# Side-chain changes in a minibinder against a GNAT family acetyltransferase

The target was a GNAT family acetyltransferase from Rhodobacterales.

Target sequence: MIPSLTTDRLHLVPPSLAHLPAERAFFASERSSFVGGPAPRHKAWRVIALHLGHWQILGFGMWAAIERDTGTPVGLVGLWGPEPWPMPELAYHLYEGAEGCGYATEAGRAVLNFARDRLGMTELASMIDPANAASQSVARRLGAQNTGTEFRADPEGKPVEIWRHDLTGERP

Starting binder sequence: MLDEEDKELIRQYPSAKDWFLAMALEALKESGAYTPEMRERFEEAGEGMTVEDIAVFARAYDEARSE

A model of the two together, with the target as the first chain:
Amino acid sequence: MIPSLTTDRLHLVPPSLAHLPAERAFFASERSSFVGGPAPRHKAWRVIALHLGHWQILGFGMWAAIERDTGTPVGLVGLWGPEPWPMPELAYHLYEGAEGCGYATEAGRAVLNFARDRLGMTELASMIDPANAASQSVARRLGAQNTGTEFRADPEGKPVEIWRHDLTGERP
Amino acid sequence: MLDEEDKELIRQYPSAKDWFLAMALEALKESGAYTPEMRERFEEAGEGMTVEDIAVFARAYDEARSE
Repeated sequence: MIPSLTTDRLHLVPPSLAHLPAERAFFASERSSFVGGPAPRHKAWRVIALHLGHWQILGFGMWAAIERDTGTPVGLVGLWGPEPWPMPELAYHLYEGAEGCGYATEAGRAVLNFARDRLGMTELASMIDPANAASQSVARRLGAQNTGTEFRADPEGKPVEIWRHDLTGERP
Repeated sequence: MLDEEDKELIRQYPSAKDWFLAMALEALKESGAYTPEMRERFEEAGEGMTVEDIAVFARAYDEARSE
């Protein structure tokens, strides 16, 4: 059973059909370039299946983030850590209209707290393309530090930089 | 609310579990995490998941197959 989380403005809930249209629109858009898009409409089904399977295999994964007051899907946020990842990462993407509202930071903080308090993790990564300034800003606001180490999941793919979240402290 | 394009895709699979697994494995390949170990773990997870675990896919599959 996938646990749900609640923040000031968001419900973080299991991936489902409720956000499928928004996920489809996201992967049709240029905004998905840092997470494997743009991609055909079937990509959204693949993403939902991947994350449900990831939850089953690893006991953690991605949530759909839903705005509490409106019921509007705002993105996916959570943990992603398959082999050959060197450690789990805090990962997310936000849908059109949800950027610039602090949602990634708000959801990310809740996920970091869950990872520390419920999963006993002492650290997490964020794997960030050097060209992705928005994600770098979120990582900094969450207290992560750029390690200067590169990671390349696909030998022929683009490298990303490993940013480290230290979960051993009581402070951000 | 499946449209006809979704239904055409879904009908190509012999079961909701087969469809779920095919989607997950394609996404795993796209993510760069497609290793023999991860593939095997997803295949085992897919076999062990109930209809409730994949309820989204099971309901969509039934809809695509209904007249």

All structures and effects on binding were computational predictions rather than measurements.

## Step 1: S31N+F42W

In the starting design, which served as the first reference, Ser31 touched target Trp80, and Phe42 lay against target Leu50, Gly53 and Ile57. The changes were predicted to weaken binding and were dropped. Asn31 and Trp42 kept these contacts, and Trp42 also reached target His54, but binder Arg41 lost its hold on target Ile57. The larger ring may have disturbed the seating of binder helix 3.

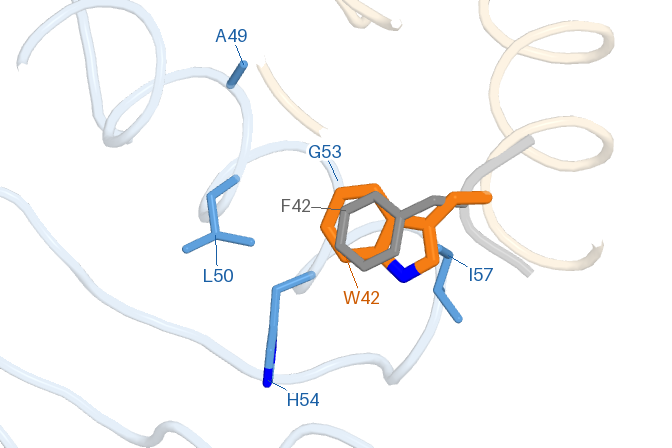
F42W near target Leu50, Gly53, His54 and Ile57, with the old side chain in gray, the new one in orange and target residues in blue. Throughout, dashed lines are the polar contacts of just the one model drawn; the description keeps to bonds found in a majority of the models.

## Step 2: F42L+D53N

Leucine replaced Phe42, the ring against target Leu50, Gly53 and Ile57, and asparagine replaced Asp53, which only grazed target Leu52 and Gln56. Predicted binding weakened sharply, so the reference stood. Leu42 fell short of target Leu50, and binder Ala45 parted from target Ile57, while Asn53 remained peripheral. Poorer filling of this hydrophobic patch was a plausible cause, although neither change was tested alone.

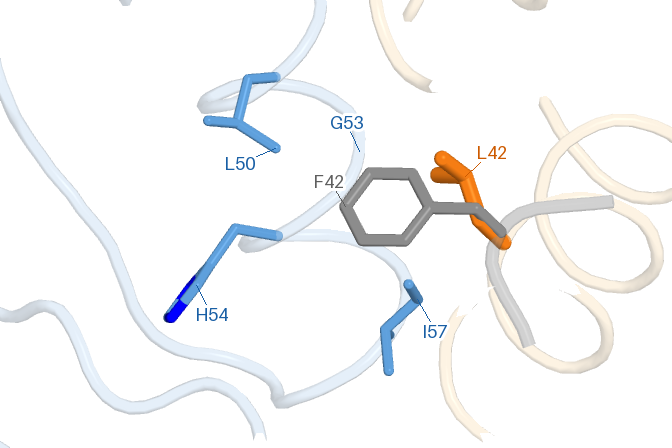
F42L beside target Leu50, Gly53, His54 and Ile57.

## Step 3: A24F+R41L

Binder Ala24 rested on target Ala49, and binder Arg41 both touched target Ile57 and hydrogen-bonded to its backbone. This pair was predicted to weaken binding and was not retained. Phe24 spread across target Ala49, Leu50, Gly53 and Ile57, while Leu41 touched Ile57 without the hydrogen bond. Binder Phe42 lost target Leu50, suggesting that the new ring competed for surface already occupied.

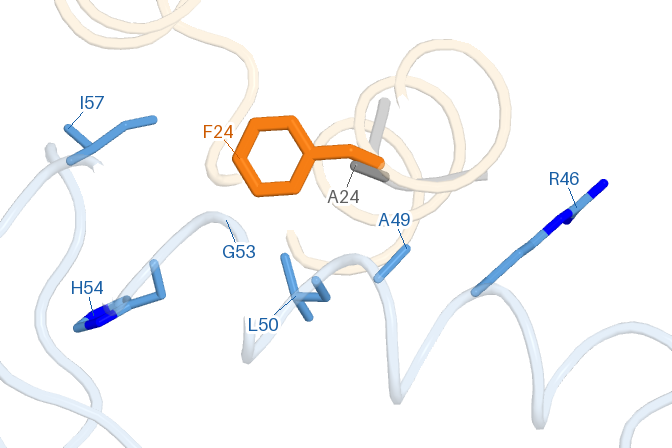
A24F with target Ala49, Leu50, Gly53 and Ile57.

## Step 4: A27R+M49Q

Ala27, in binder helix 2, sat against target Arg46 and Leu50, and the binder loop residue Met49 contacted target Gln56. The changes greatly weakened predicted binding and were discarded. The variant could not be placed reliably, leaving its contacts unknown. A long, positive side chain beside target Arg46 could have caused crowding and repulsion, though M49Q may also have contributed.

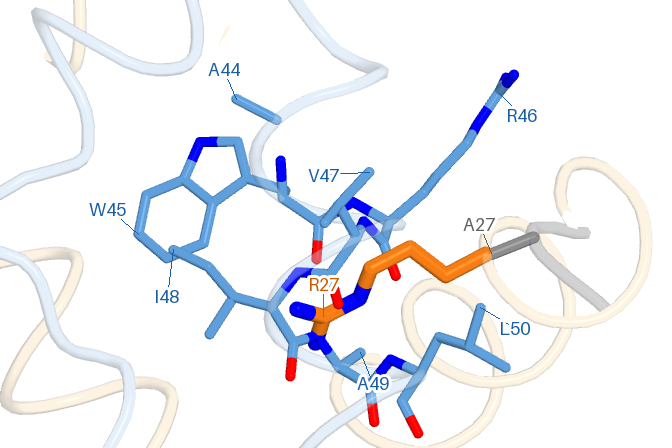
A27R near target Arg46 and Leu50, with the variant superimposed on the earlier design's pose.

## Step 5: R41A+E47R

Both changes fell in binder helix 3, where Arg41 contacted target Ile57 and bonded to its backbone, and Glu47 had no consistent target partner. The pair was predicted to strengthen binding, and the variant became the reference. Ala41 still touched Ile57 without the hydrogen bond, and Arg47 found no lasting partner. The contacts did not explain the gain, but the backbone bond appeared dispensable.

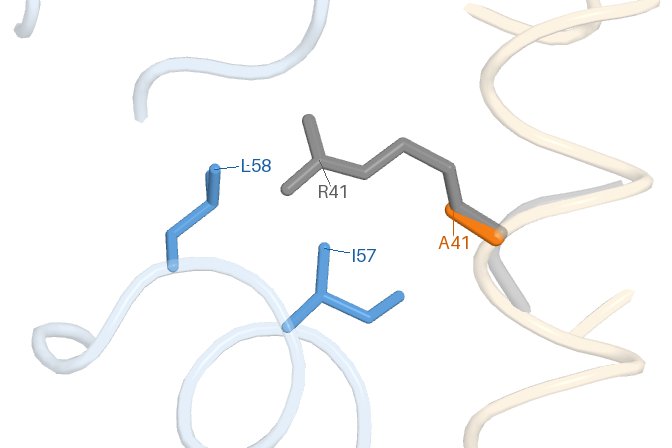
R41A next to target Ile57 and Leu58.

## Step 6: D6Y+E26W

Asp6, in binder helix 1, formed salt bridges with target Arg24 and Arg41 and a hydrogen bond to target Trp45. Binder Glu26 leaned on target Arg46. Aromatic residues at these sites were predicted to weaken binding substantially, and the reference was kept. Trp26 stayed against Arg46, but Tyr6 merely brushed Trp45. Removing the carboxylate that paired with the target's arginines probably accounted for much of the loss.

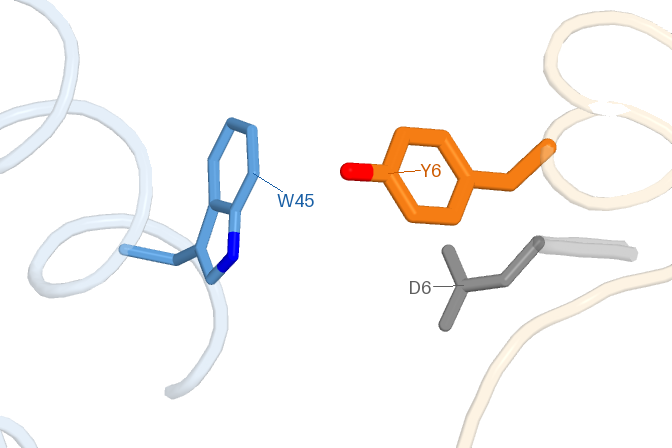
D6Y and target Trp45, with the old binder superimposed on the new pose.

## Step 7: M38I+F42N

In binder helix 3, Met38 contacted the target loop residues Pro82 and Glu83, while Phe42 covered target Leu50, Gly53 and Ile57. Modelled binding became far weaker, and neither change was kept. No dependable bound arrangement emerged. A small polar amide was likely a poor substitute for a phenyl ring on this nonpolar surface, although the branched Ile38 could have added to the effect.

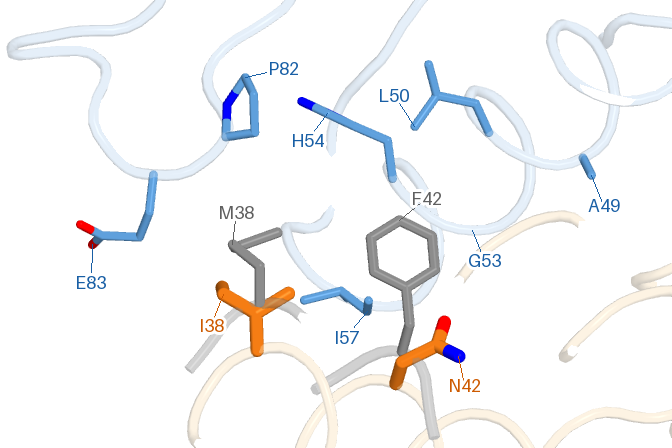
F42N and M38I with target Leu50, Gly53, Ile57, Pro82 and Glu83.

## Step 8: D6K+F42M

Lysine replaced binder Asp6, the partner of target Arg24, Arg41 and Trp45, and methionine replaced Phe42 over target Leu50, Gly53 and Ile57. A large weakening of binding was predicted, leaving the reference in place. The variant's position was too uncertain to assign contacts. Charge reversal presumably turned attraction to the arginines into repulsion, and flexible methionine may have fitted less well than the ring.

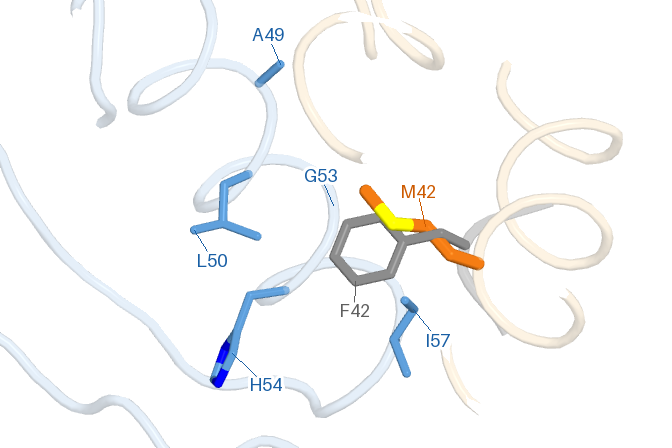
F42M near target Leu50, Gly53 and Ile57, with the variant overlaid on the earlier design's pose.

## Step 9: M23Y+M38K

Binder Met23 lay along target Trp45 and Arg46, and binder Met38 along target Pro82 and Glu83. Together the changes were predicted to weaken binding markedly and were set aside. Tyr23 retained its predecessor's partners, whereas Lys38 kept only Glu83, and binder Ala45 lost target Gln56. Reduced nonpolar contact with the target proline may have mattered, as may the stiffer bulk of tyrosine.

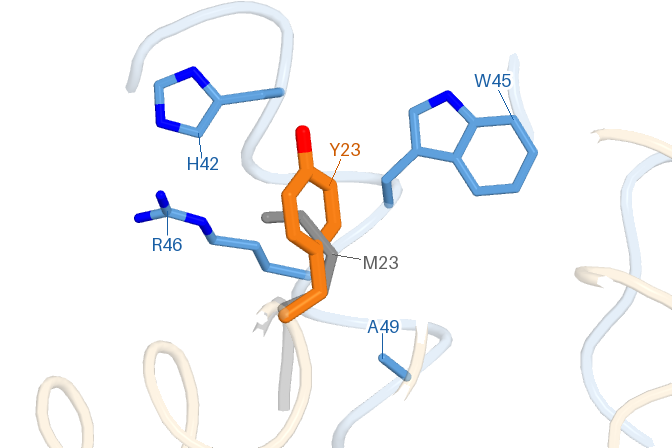
M23Y among target His42, Trp45, Arg46 and Ala49.

## Step 10: D6V+V56M

Binder Asp6 made polar bonds to target Arg24, Arg41 and Trp45, and Val56, in binder helix 4, touched target Ser16 and Leu17. Predicted binding was much weaker after the changes, so the reference remained. Val6 offered only nonpolar contact with Trp45. Met56 additionally reached target Ile48, but its neighbour Phe57 lost target Leu52. The missing salt bridges again seemed the likeliest cause.

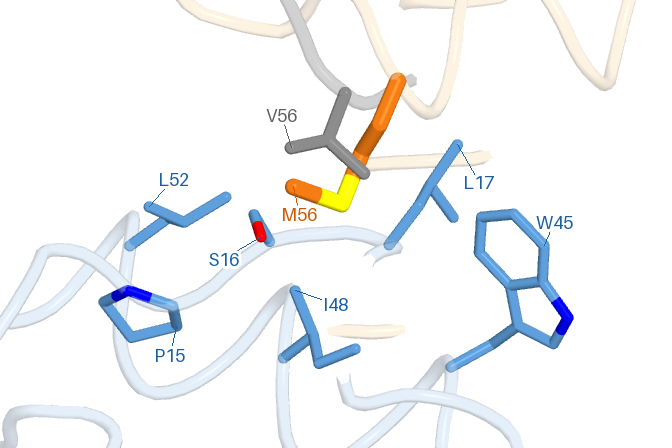
V56M with target Ser16, Leu17, Ile48 and Leu52.

## Step 11: A33Y+A41V

The binder loop residue Ala33 nestled against target Pro82 and Trp85, and binder Ala41 met target Ile57. Enlarging both was predicted to weaken binding considerably, and the alanines were kept. Val41 still met Ile57, while Tyr33 touched target Glu83, Pro84, Trp85 and Ala153. However, binder Leu28, Ser31 and Met38 lost target Leu50, Trp80 and Pro82, respectively, as though the tyrosine had propped this region away.

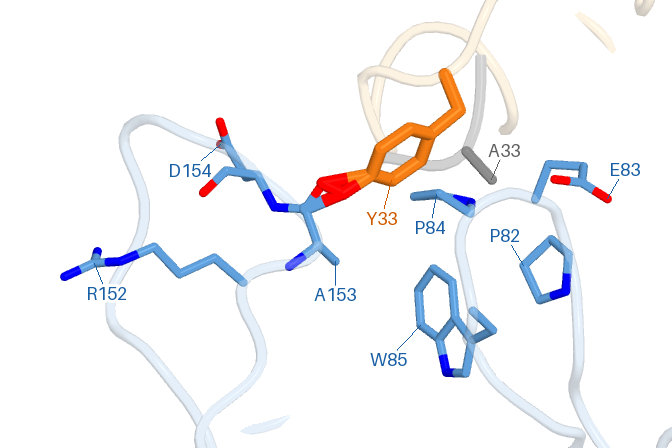
A33Y beside target Pro82, Glu83, Pro84, Trp85 and Ala153.

## Step 12: E37R+D53Q

Glu37, in binder helix 3, had no regular contact with the target, and Asp53, in helix 4, only skimmed target Leu52 and Gln56. These changes strengthened predicted binding and were carried into the reference. Arg37 formed a salt bridge with target Glu83, which also gained a hydrogen bond from binder Thr35. Gln53 hydrogen-bonded to target Gln56. Complementary charge and the longer reach of glutamine could each have helped.

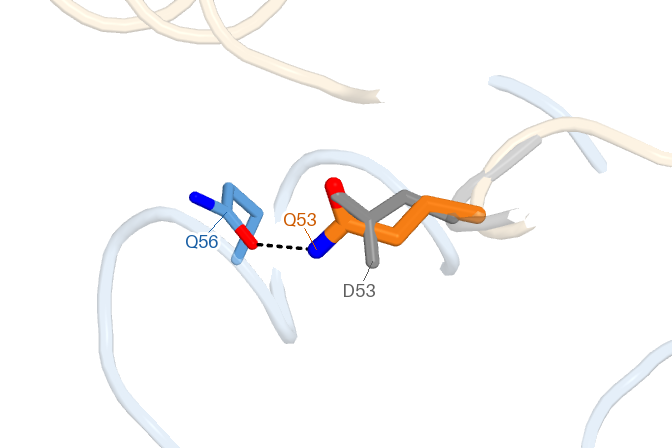
D53Q and target Gln56.

## Step 13: E26L+V56P

Binder Glu26 lay against target Arg46, and binder Val56 against target Ser16 and Leu17. Binding was predicted to strengthen, making this variant the new reference. Leu26 maintained the Arg46 contact, and Pro56 added target Leu52 to valine's partners. Binder Asp6 also settled against target Trp45. Leucine may have suited the aliphatic stem of the arginine, and compact proline its nonpolar surroundings, but their contributions were not separated.

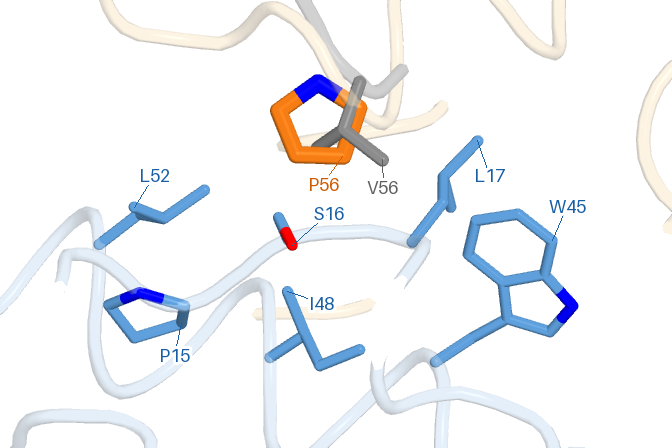
V56P with target Ser16, Leu17 and Leu52.

## Step 14: D6Q+A27Y

Glutamine replaced binder Asp6, which engaged target Arg24, Arg41 and Trp45, and tyrosine replaced Ala27, which touched target Arg46 and Leu50. The combination was predicted to weaken binding and was not adopted. Gln6 hydrogen-bonded to Arg24 and Arg41 in place of the salt bridges, and Tyr27 added target Lys43 and Val47. Binder Leu2 slipped off target Trp45. The added contact apparently did not make up for the lost charge pairing.

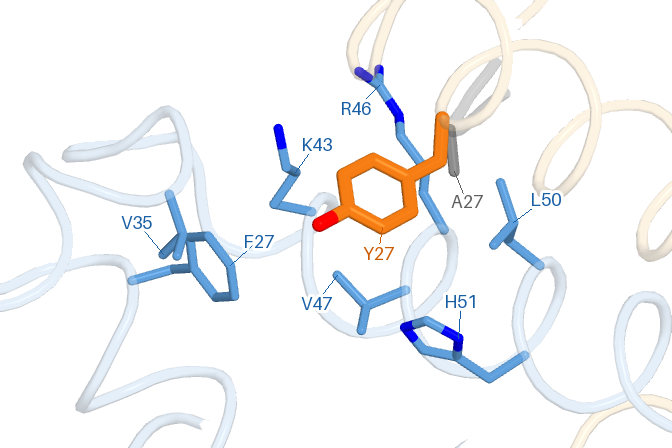
A27Y among target Lys43, Arg46, Val47 and Leu50.

## Step 15: M23Q+A27G

In binder helix 2, Met23 contacted target Trp45 and Arg46, and Ala27 contacted target Arg46 and Leu50. Predicted binding was essentially unchanged, and the reference was retained. Gln23 kept methionine's partners, while Gly27 made only glancing contact. A flexible, uncharged chain of similar length seemed adequate at position 23, and the alanine methyl seemed inessential, unless opposing effects cancelled.

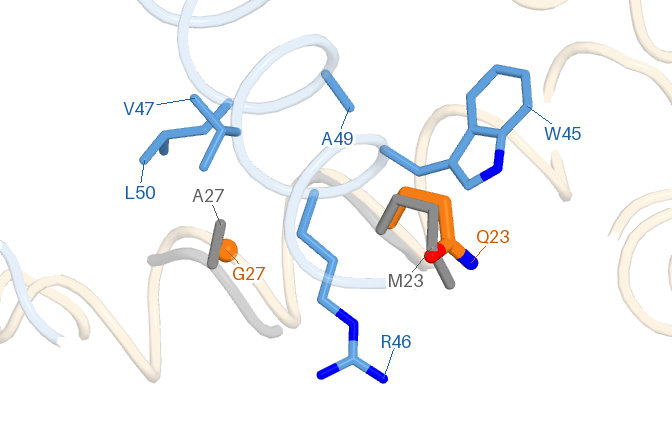
M23Q and A27G alongside target Trp45, Arg46 and Leu50.

## Step 16: E30A+M49R

Binder Glu30 formed salt bridges with target Lys43 and Arg46, and binder Met49 rested against target Gln56. The changes were predicted to weaken binding severely and were dropped. The complex could not be modelled with confidence. Removing an acid and adding a base probably made the binder a poorer match for this positively charged site, though lost methionine packing could also have mattered.

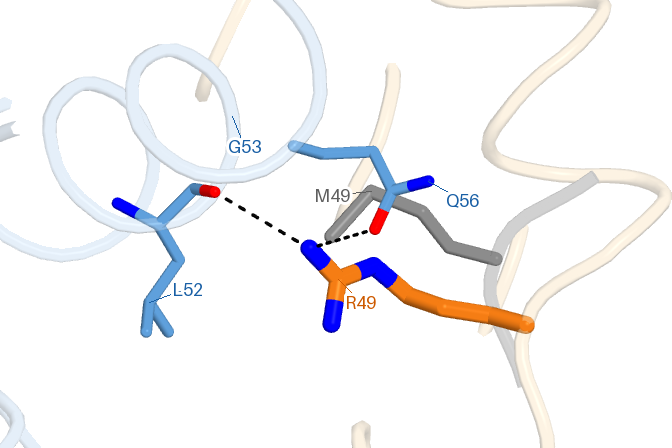
M49R near target Leu52, Gly53 and Gln56.

## Step 17: S31W+M49K

Binder Ser31 touched Trp80 on a target strand, and binder Met49 touched target Gln56. Much weaker binding was predicted, and the reference stood. Trp31 contacted target Lys43, Val47, Leu50 and Trp80 and hydrogen-bonded to the backbone of target Val35. Lys49, however, had no stable partner, and binder Ala45 lost target Ile57. The lysine may have loosened that edge, or the bulky indole may have shifted the binder.

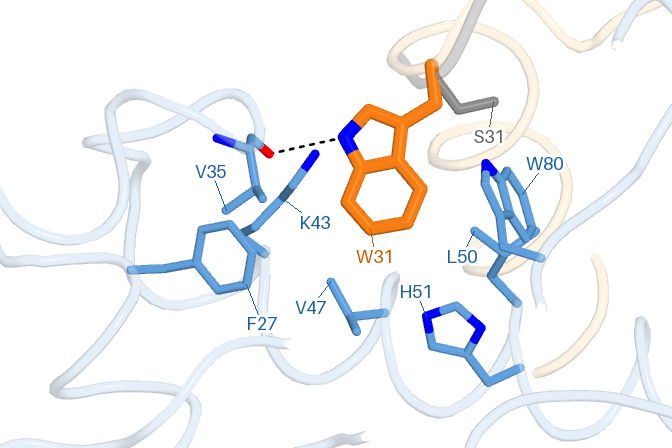
S31W with target Val35, Lys43, Val47, Leu50 and Trp80.

## Step 18: M23R+A24L

Binder Met23 ran along target Trp45 and Arg46, and the adjacent Ala24 faced target Ala49. This pair greatly weakened predicted binding and was discarded. Arg23 kept the same partners and Leu24 added target Leu50, but binder Ser31 and Ala33 lost target Trp80 and Pro82, respectively. Positive charge beside target Arg46, or extra bulk beneath binder helix 2, could have been responsible.

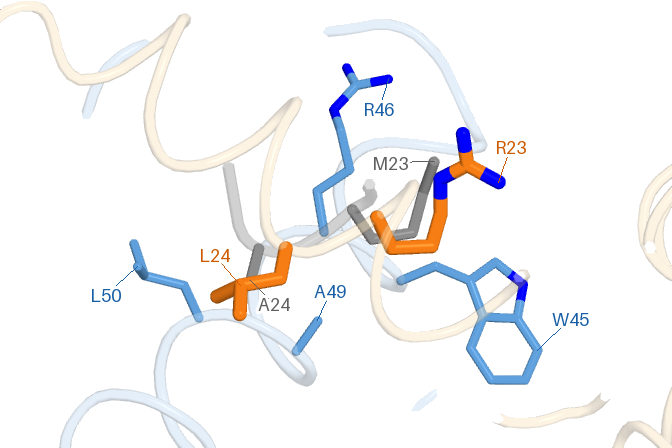
M23R and A24L beside target Trp45, Arg46, Ala49 and Leu50.

## The design carrying E26L+E37R+R41A+E47R+D53Q+V56P

The best design was the reference from step 13, which also carried the changes from steps 5 and 12. Its interface was modelled with confidence, and it was predicted to bind far more strongly than the starting design.

Final binder sequence: MLDEEDKELIRQYPSAKDWFLAMALLALKESGAYTPRMREAFEEAGRGMTVEQIAPFARAYDEARSE

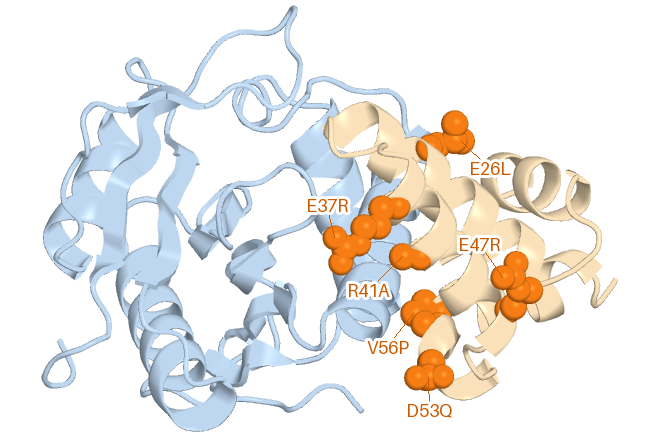
The final complex, with the target in pale blue, the binder in pale orange and side chains that differ from the start as orange spheres.

## What the predictions favored

Because changes came in pairs, preferences at single positions remained inferences. The predictions favored acidic binder residues facing the target's basic patch: Asp6 against target Arg24 and Arg41, supported by binder Asp3 and Glu5, and Glu30 against target Lys43 and Arg46. Every variant lacking Asp6 or Glu30 fared worse.

Along the target helix from Trp45 to Ile57, the favored binder face was largely nonpolar, including Trp19, Phe20, Phe42, Met49 and Phe57. All variants replacing Phe42 or Met49 lost ground. Small side chains were preferred at binder positions 24, 27, 31, 33 and 41, methionine at 38, and methionine or glutamine at 23. Around this core, gains accompanied Arg37 opposite target Glu83, Gln53 opposite target Gln56, Leu26 along target Arg46, and Pro56 near target Leu17 and Leu52.

The predictions argued against removing the salt-bridging acids, placing positive charge beside the target's arginines, and enlarging small residues already in contact with the target. Larger side chains often gained partners of their own while established contacts elsewhere were lost.